Recognition of WhiB by a helical minibinder

A tyrosine touched by both helices of a 71-residue minibinder marks this site on WhiB, a transcriptional regulator from Actinomycetes. Beside it lie loops rich in phenylalanine and exposed backbone.

Target sequence: MEDAACRDVDPELFFPISDRGPGAQQAAEAKAICGRCPVRDRCLSYALDAGLDFGIFGGLTQEERRELTRRRRTADSESSTGAGAA

Starting binder: SLEERKAELRRQIRMLRNNRRRMRALLERFERRLEAAGGESPELKLDVRVARMMLEMIERALAVKMEQLAQ

Here is the predicted structure of the unmutated complex.
């Protein structure tokens, strides 16, 4: 019952030492496991909320999560800043 | 080189320790909410289970990298 597909997997797959070349293959494998996970969306949401800055959670790398967070902050600022431009 | 590998391991251990601290805080918030709900919320029970799983994965990865650094 599990509710998490990654529970029995080697944790090193989700925290590769190198993210160049071979790390891309490890990331793709980890993402495939997350794609089978019934709690994938929760896992991603928590990683974003907690601000986890290393590893693959919910199918996204740390860089992809940083980009999502950056876009959310920019959207919030633009809503506020737009009112001030007059 | 071995020194470059060790420097990268130390960096990753630092990042995993930050991950651990942050997930512990989130788990504690979910646990408090579940307790306030009388332990009966299926949604909060799932929140706690998933947060615990994420914390366990972080702790396992930290242990592996610390072992690699100790060689």
């Amino acid at each position: 019952m599990e509710d998490a597909a990654c529970r029995d997997v080697d944790p090193e797959l989700f925290f590769p030492i190198s993210d160049r070349g071979p790390g891309a293959q490890q990331a793709a494998e980890a993402k495939a496991i997350c794609g089978r996970c019934p709690v994938r969306d929760r896992c991603l949401s928590y990683a974003l909320d907690a601000g986890l800055d290393f590893g693959i959670f919910g199918g996204l790398t740390q860089e992809e999560r940083r980009e999502l967070t950056r876009r959310r902050r920019t959207a919030d600022s633009e809503s506020s800043t737009g009112a001030g431009a007059a | 080189s071995l020194e470059e590998r060790k420097a990268e391991l130390r960096r990753q251990i630092r990042m995993l320790r930050n991950n651990r601290r942050r997930m512990r805080a989130l788990l504690e918030r979910f646990e408090r909410r579940l307790e306030a709900a009388g332990g009966e919320s299926p949604e909060l029970k799932l929140d706690v289970r998933v947060a615990r799983m994420m914390l366990e994965m972080i702790e396992r990865a930290l242990a592996v990298k610390m072992e690699q650094l100790a060689q």

That tyrosine is target Y46. Binder helix 1 runs from target I17 past the A50–F54 loop to reach it, while helix 2 returns from target R42 across F57 to E12 and F15. All structures and binding outcomes described here are computed, not measured. Each variant is made from, and compared with, the template, meaning the best design so far. Replacements are always in the binder and come in groups, so explanations are inferences.

1. D47->S/R49->Q/A61->I alters helix 2, where D47 engages target R42 and Y46, R49 pairs with target D3, and A61 touches target F15. Predicted binding is essentially unchanged, and the template stays. S47 hydrogen-bonds to both former partners, Q49 meets target M1, and I61 adds target P11 and E12, perhaps offsetting two lost salt bridges.

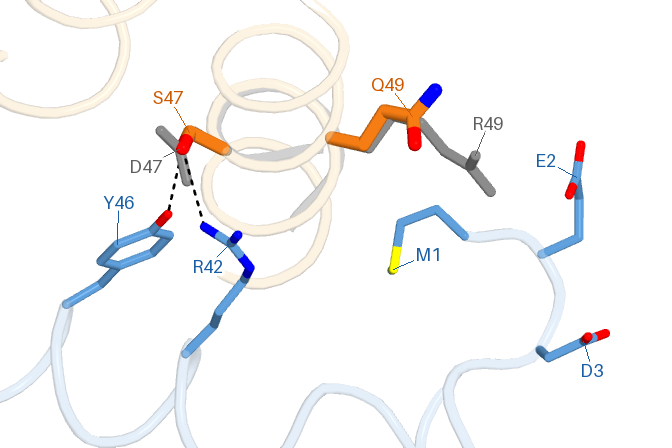
D47->S/R49->Q near target M1, D3, R42 and Y46, with old side chains gray, new ones orange and target residues blue. Only one of the repeated predictions is pictured each time, with dashes for its possible hydrogen bonds; some don't hold up in repeat predictions, and the text doesn't count them.

2. In F30->I/E43->S/V64->S, the outgoing residues respectively rest on target Y46, graze R42 and touch E12. The variant matches the template in silico and is set aside. I30 still reaches the tyrosine, and S64 gains a hydrogen bond to target E12, which may balance the loss of binder R22's salt bridge to target D53.

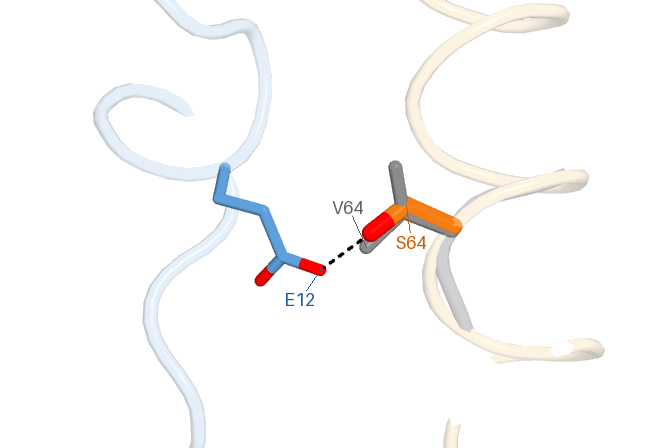
V64->S beside target E12.

3. N19->A/L26->H/A61->L replaces an asparagine that hydrogen-bonds to the backbone of target D53 and F54, along with residues touching target Y46 and F15. It is expected to reduce affinity sharply. A19 only brushes target L52, H26 turns to target D49, and L61 adds target P11. Losing the backbone bonds is a likely cause.

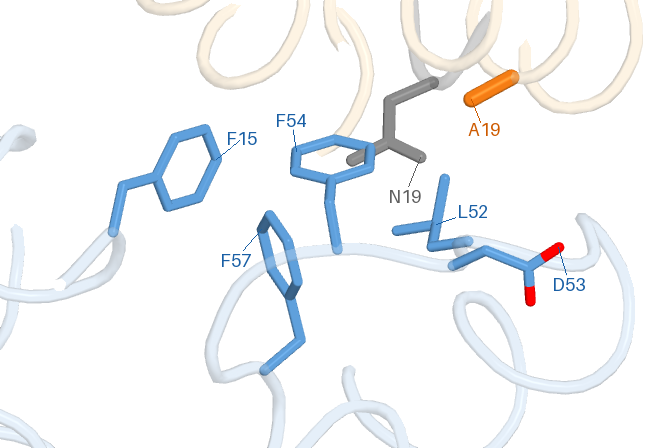
N19->A beside target L52, D53 and F54.

4. Q12->F/N19->F/R22->V changes three residues that bond to target backbone, at P16 and I17, at D53 and F54, and at G51. It is predicted to impair binding severely. F19 contacts target F15, L52, F54 and F57, but all those bonds disappear, as does the salt bridge from binder R22. Hydrophobic contact seems a poor substitute.

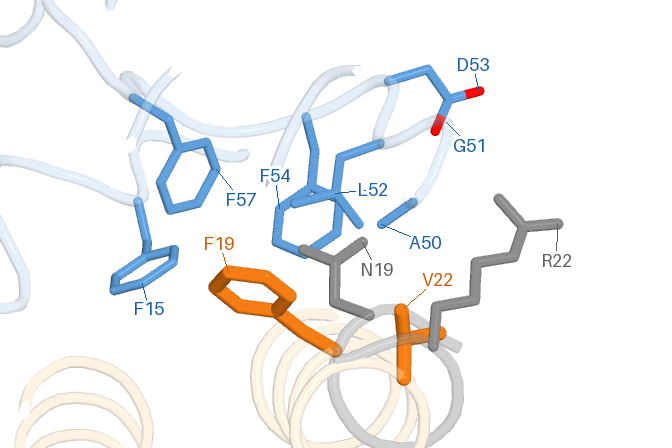
N19->F/R22->V with target F15, F57 and the A50–F54 loop.

5. L9->I/L16->Y/A61->S involves L9, at the fringe of target I17, and two residues lying against target F15, with L16 also on target F54. The variant underperforms in silico. Y16 and S61 keep their partners, while I9 has no lasting contact. The new hydroxyls may be poorly accommodated among the phenylalanines.

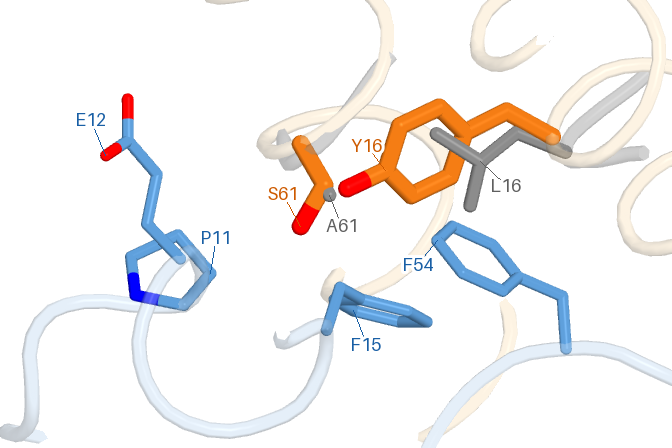
L16->Y/A61->S near target P11, E12, F15 and F54.

6. Q12->D/M15->V/R22->M exchanges two backbone-binding residues and a methionine lying on target F54. The set is expected to reduce affinity. D12 and V15 touch target F54 and M22 touches target A50, but the hydrogen bonds from positions 12 and 22 and the salt bridge to target D53 are gone, which plausibly explains the decline.

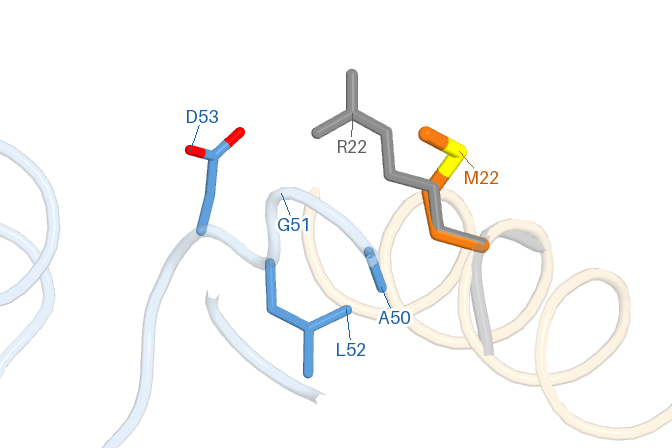
R22->M beside target A50, G51, L52 and D53.

7. E8->D/Q12->N/V64->S trims a glutamate grazing target I17, the glutamine bonded to target P16 and I17, and the valine on target E12. It is predicted to improve binding and becomes the template. D8 settles against target I17, N12 keeps the bond to that residue's backbone, and S64 bonds to target E12. Binder N18, R29 and E56 gain polar contacts, although R22 loses its salt bridge. The benefit may be shared among these small adjustments.

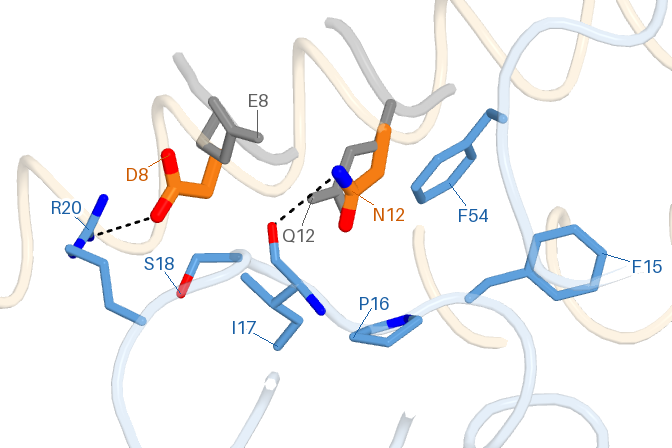
E8->D/Q12->N near target P16, I17, S18 and F54.

8. N18->Y/N19->L/A61->P replaces two asparagines bonded to the target's D53–F54 segment and the alanine on target F15. This variant underperforms the new template in silico. Y18 and L19 make only packing contacts, and binder D8 and L9 leave target I17. The missing hydrogen bonds probably matter, and proline may also strain helix 2.

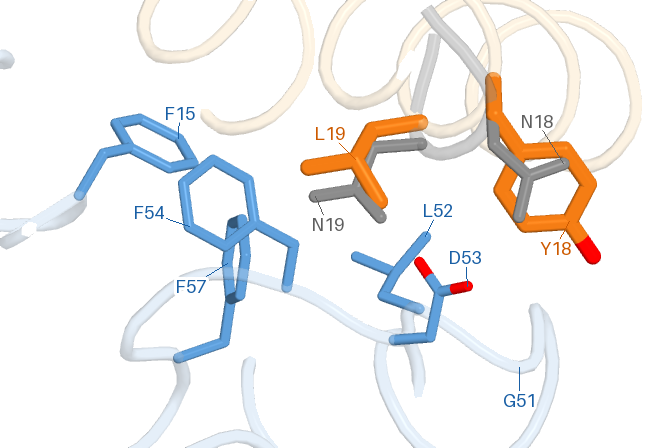
N18->Y/N19->L with target F15, L52, D53, F54 and F57.

9. In E4->M/N12->P/A61->K, E4 starts without a stable partner, N12 bonds to target I17, and A61 touches target F15. The combination is predicted to impair binding. K61 pairs with target E12, but binder S64 loses its bond there. P12 cannot donate a hydrogen bond and may distort helix 1.

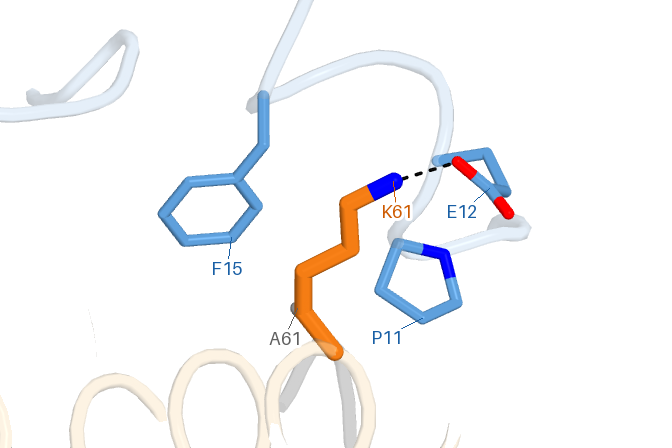
A61->K beside target P11, E12 and F15.

10. N18->R/D47->I/R49->L changes the partners of target D53, of R42 and Y46, and of M1. Expected affinity stays about level, so the template is kept. Binder R18 and R22 both pair with target D53, I47 rests on target Y46, and L49 disengages. The charge at position 47 appears dispensable, at least with such compensation.

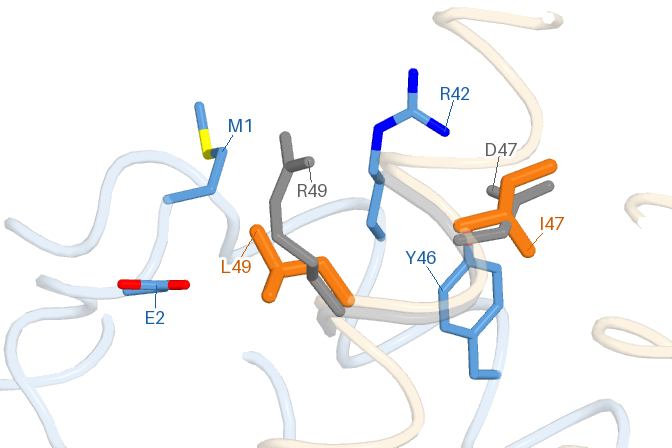
D47->I/R49->L near target M1, E2, R42 and Y46.

11. N12->W/N19->K/M54->V replaces both backbone-binding asparagines and a methionine seated among target C43, Y46, A47 and F57. It is expected to reduce affinity greatly. The modelled complex is too uncertain for its contacts to be read, so they cannot explain the result.

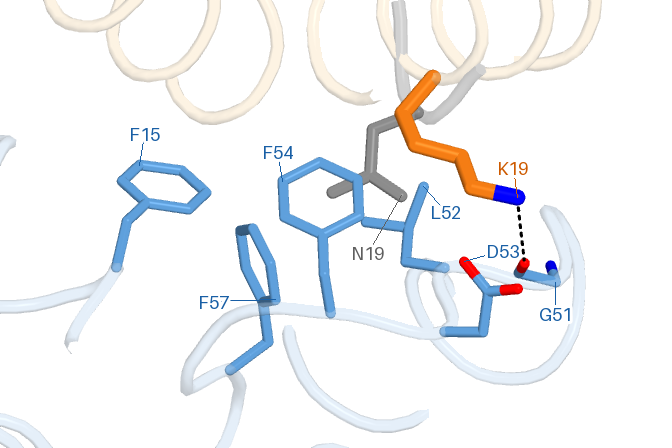
N19->K with target F15, F57 and the G51–F54 segment.

12. L16->K/M57->F/A61->E alters two neighbours of target F15 and a methionine touching target C6 and F14. The variant underperforms by a wide margin in silico. The new phenylalanine reaches target P11, F14 and F15, but K16 loses target F54 and E61 sits close to target E12. Repulsion between the glutamates and charge on an aromatic patch are both likely costs.

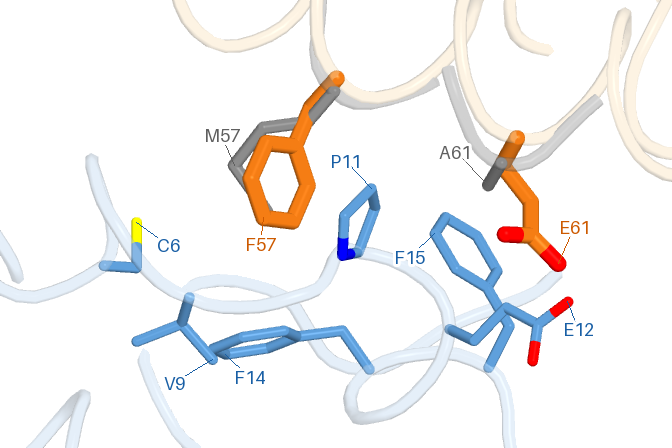
M57->F/A61->E near target C6, P11, E12, F14 and F15.

13. F30->V/I58->F/K65->Y replaces residues on target Y46 and F57, plus a lysine that pairs with target E12 and bonds to the target F15 backbone. It is predicted to impair binding markedly. Y65 keeps the backbone bond without the salt bridge, V30 falls short of the target, and F58 adds target F15 and L52. Either loss, or crowding by the new ring, could be responsible.

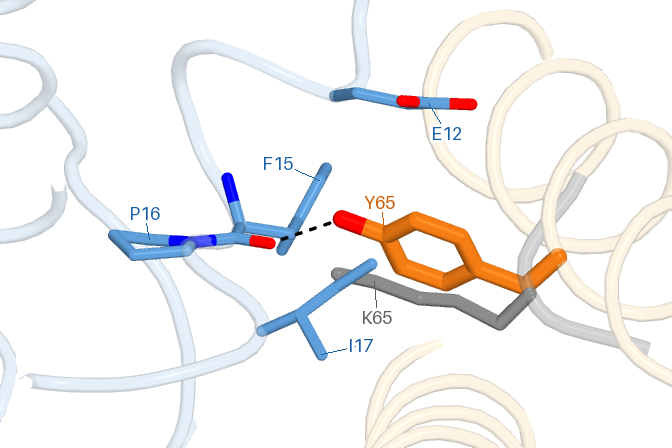
K65->Y beside target E12, F15, P16 and I17.

14. D8->I/M15->Q/F30->H acts on residues touching target I17, F54 and Y46, respectively. These replacements are expected to reduce affinity. All three partners are retained, so the contacts offer little explanation, though polar side chains at 15 and 30 may suit the aromatic rings less well.

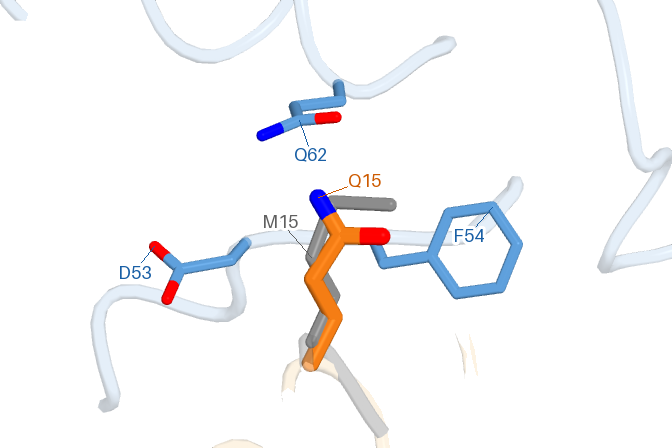
M15->Q near target D53, F54 and Q62.

15. N19->L/F30->Y/I58->M changes the asparagine on the target's D53–F54 backbone and the residues against target Y46 and F57. In silico, it underperforms the template. Y30 and M58 keep their partners, while L19 touches four hydrophobic target residues but forms no hydrogen bonds. This again points to a need for the amide.

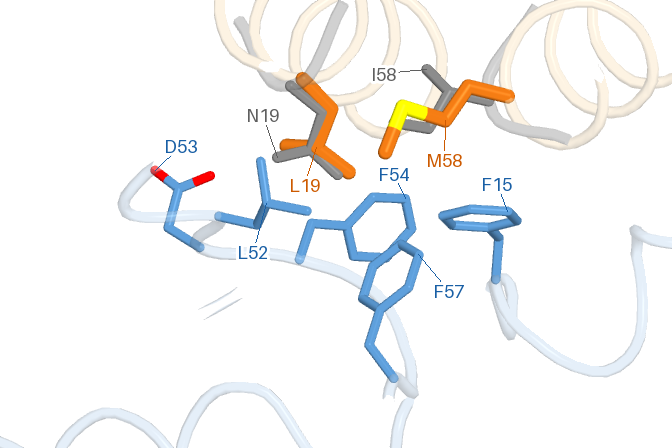
N19->L/I58->M with target F15, L52, D53, F54 and F57.

16. E3->R/M15->L/D47->S replaces a glutamate with no lasting contact, the methionine on target F54, and the aspartate engaging target R42 and Y46. The variant is expected to enhance affinity and becomes the template. R3 stays free, L15 keeps the ring contact, and S47 hydrogen-bonds to both partners. Binder R22 regains its salt bridge and R60 bonds to the target V9 backbone, while binder N18 and R29 lose polar contacts. Leucine may fit better, but no replacement is tested alone.

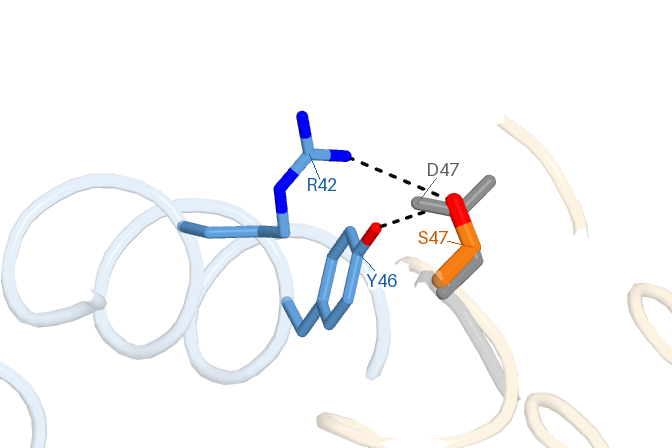
D47->S beside target R42 and Y46.

17. In D8->W/E43->R/M54->F, D8 initially touches target I17, E43 pairs with target R42, and M54 sits between the target's C43–A47 turn and F57. The set is predicted to impair binding severely. W8 adds target S18 and the new phenylalanine adds target L52, but binder positions 43 and 47 both release target R42. Charge reversal and excess central bulk are plausible causes.

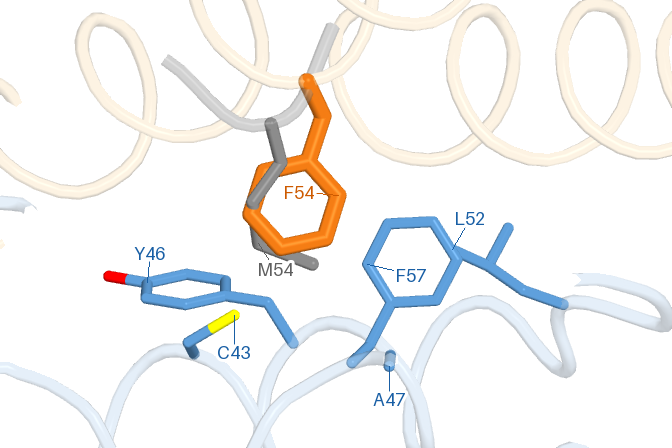
M54->F among target C43, Y46, A47, L52 and F57.

18. N12->F/S64->A/Q68->Y replaces an asparagine now simply resting on target I17 and F54, and two residues hydrogen-bonded to target E12. It underperforms in silico. F12 keeps the same neighbours, but neither A64 nor Y68 bonds to the glutamate, and binder D8 and L9 leave target I17. Both losses may contribute.

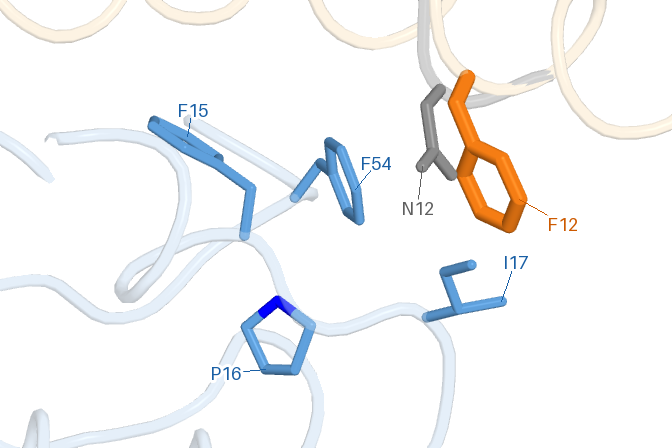
N12->F near target F15, P16, I17 and F54.

19. L15->I/F30->Y/A51->L alters the leucine on target F54 and two residues beside target Y46, which A51 only grazes. It is expected to reduce affinity. I15 adds target D53, and Y30 and L51 lie against the tyrosine, yet binder N19 loses its bond to the target F54 backbone. The altered shapes may nudge helix 1 out of register.

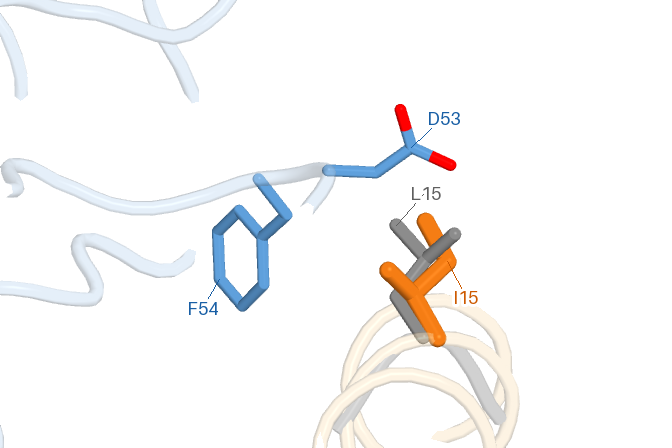
L15->I beside target D53 and F54.

The best design is variant 16, which carries E3->R/E8->D/Q12->N/M15->L/D47->S/V64->S. It far outperforms the starting binder in silico, and its interface is predicted with confidence.

Final binder: SLRERKADLRRNIRLLRNNRRRMRALLERFERRLEAAGGESPELKLSVRVARMMLEMIERALASKMEQLAQ

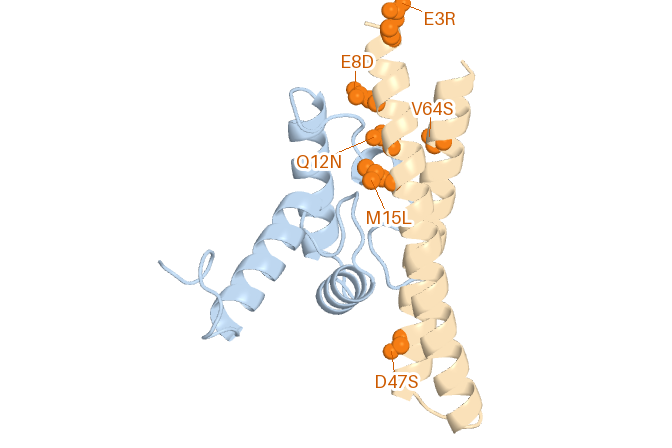
The final complex, with the target pale blue, the binder pale orange and side chains that differ from the start as orange spheres.

The predictions favor a binder that offers hydrogen bonds to the target's loop backbone. N19 serves target D53 and F54, and every variant replacing it fares worse, though always alongside other replacements. Binder R22, R60 and K65 also bond to backbone. At position 12, the favored designs carry an amide, asparagine in the best.

The target's aromatic residues are best met by fitted nonpolar side chains: binder L15 and L16 on target F54, binder L26, F30 and V50 on target Y46, and binder M54 and I58 on target F57. Around them, the predictions favor polar partners, with binder E43 and S47 at target R42, and binder S64, K65 and Q68 at target E12. They weigh against trading backbone bonds for hydrophobic bulk, placing polar groups at 15, 16 or 30, resizing M54, putting proline in either helix, and setting like charges beside target E12 or R42.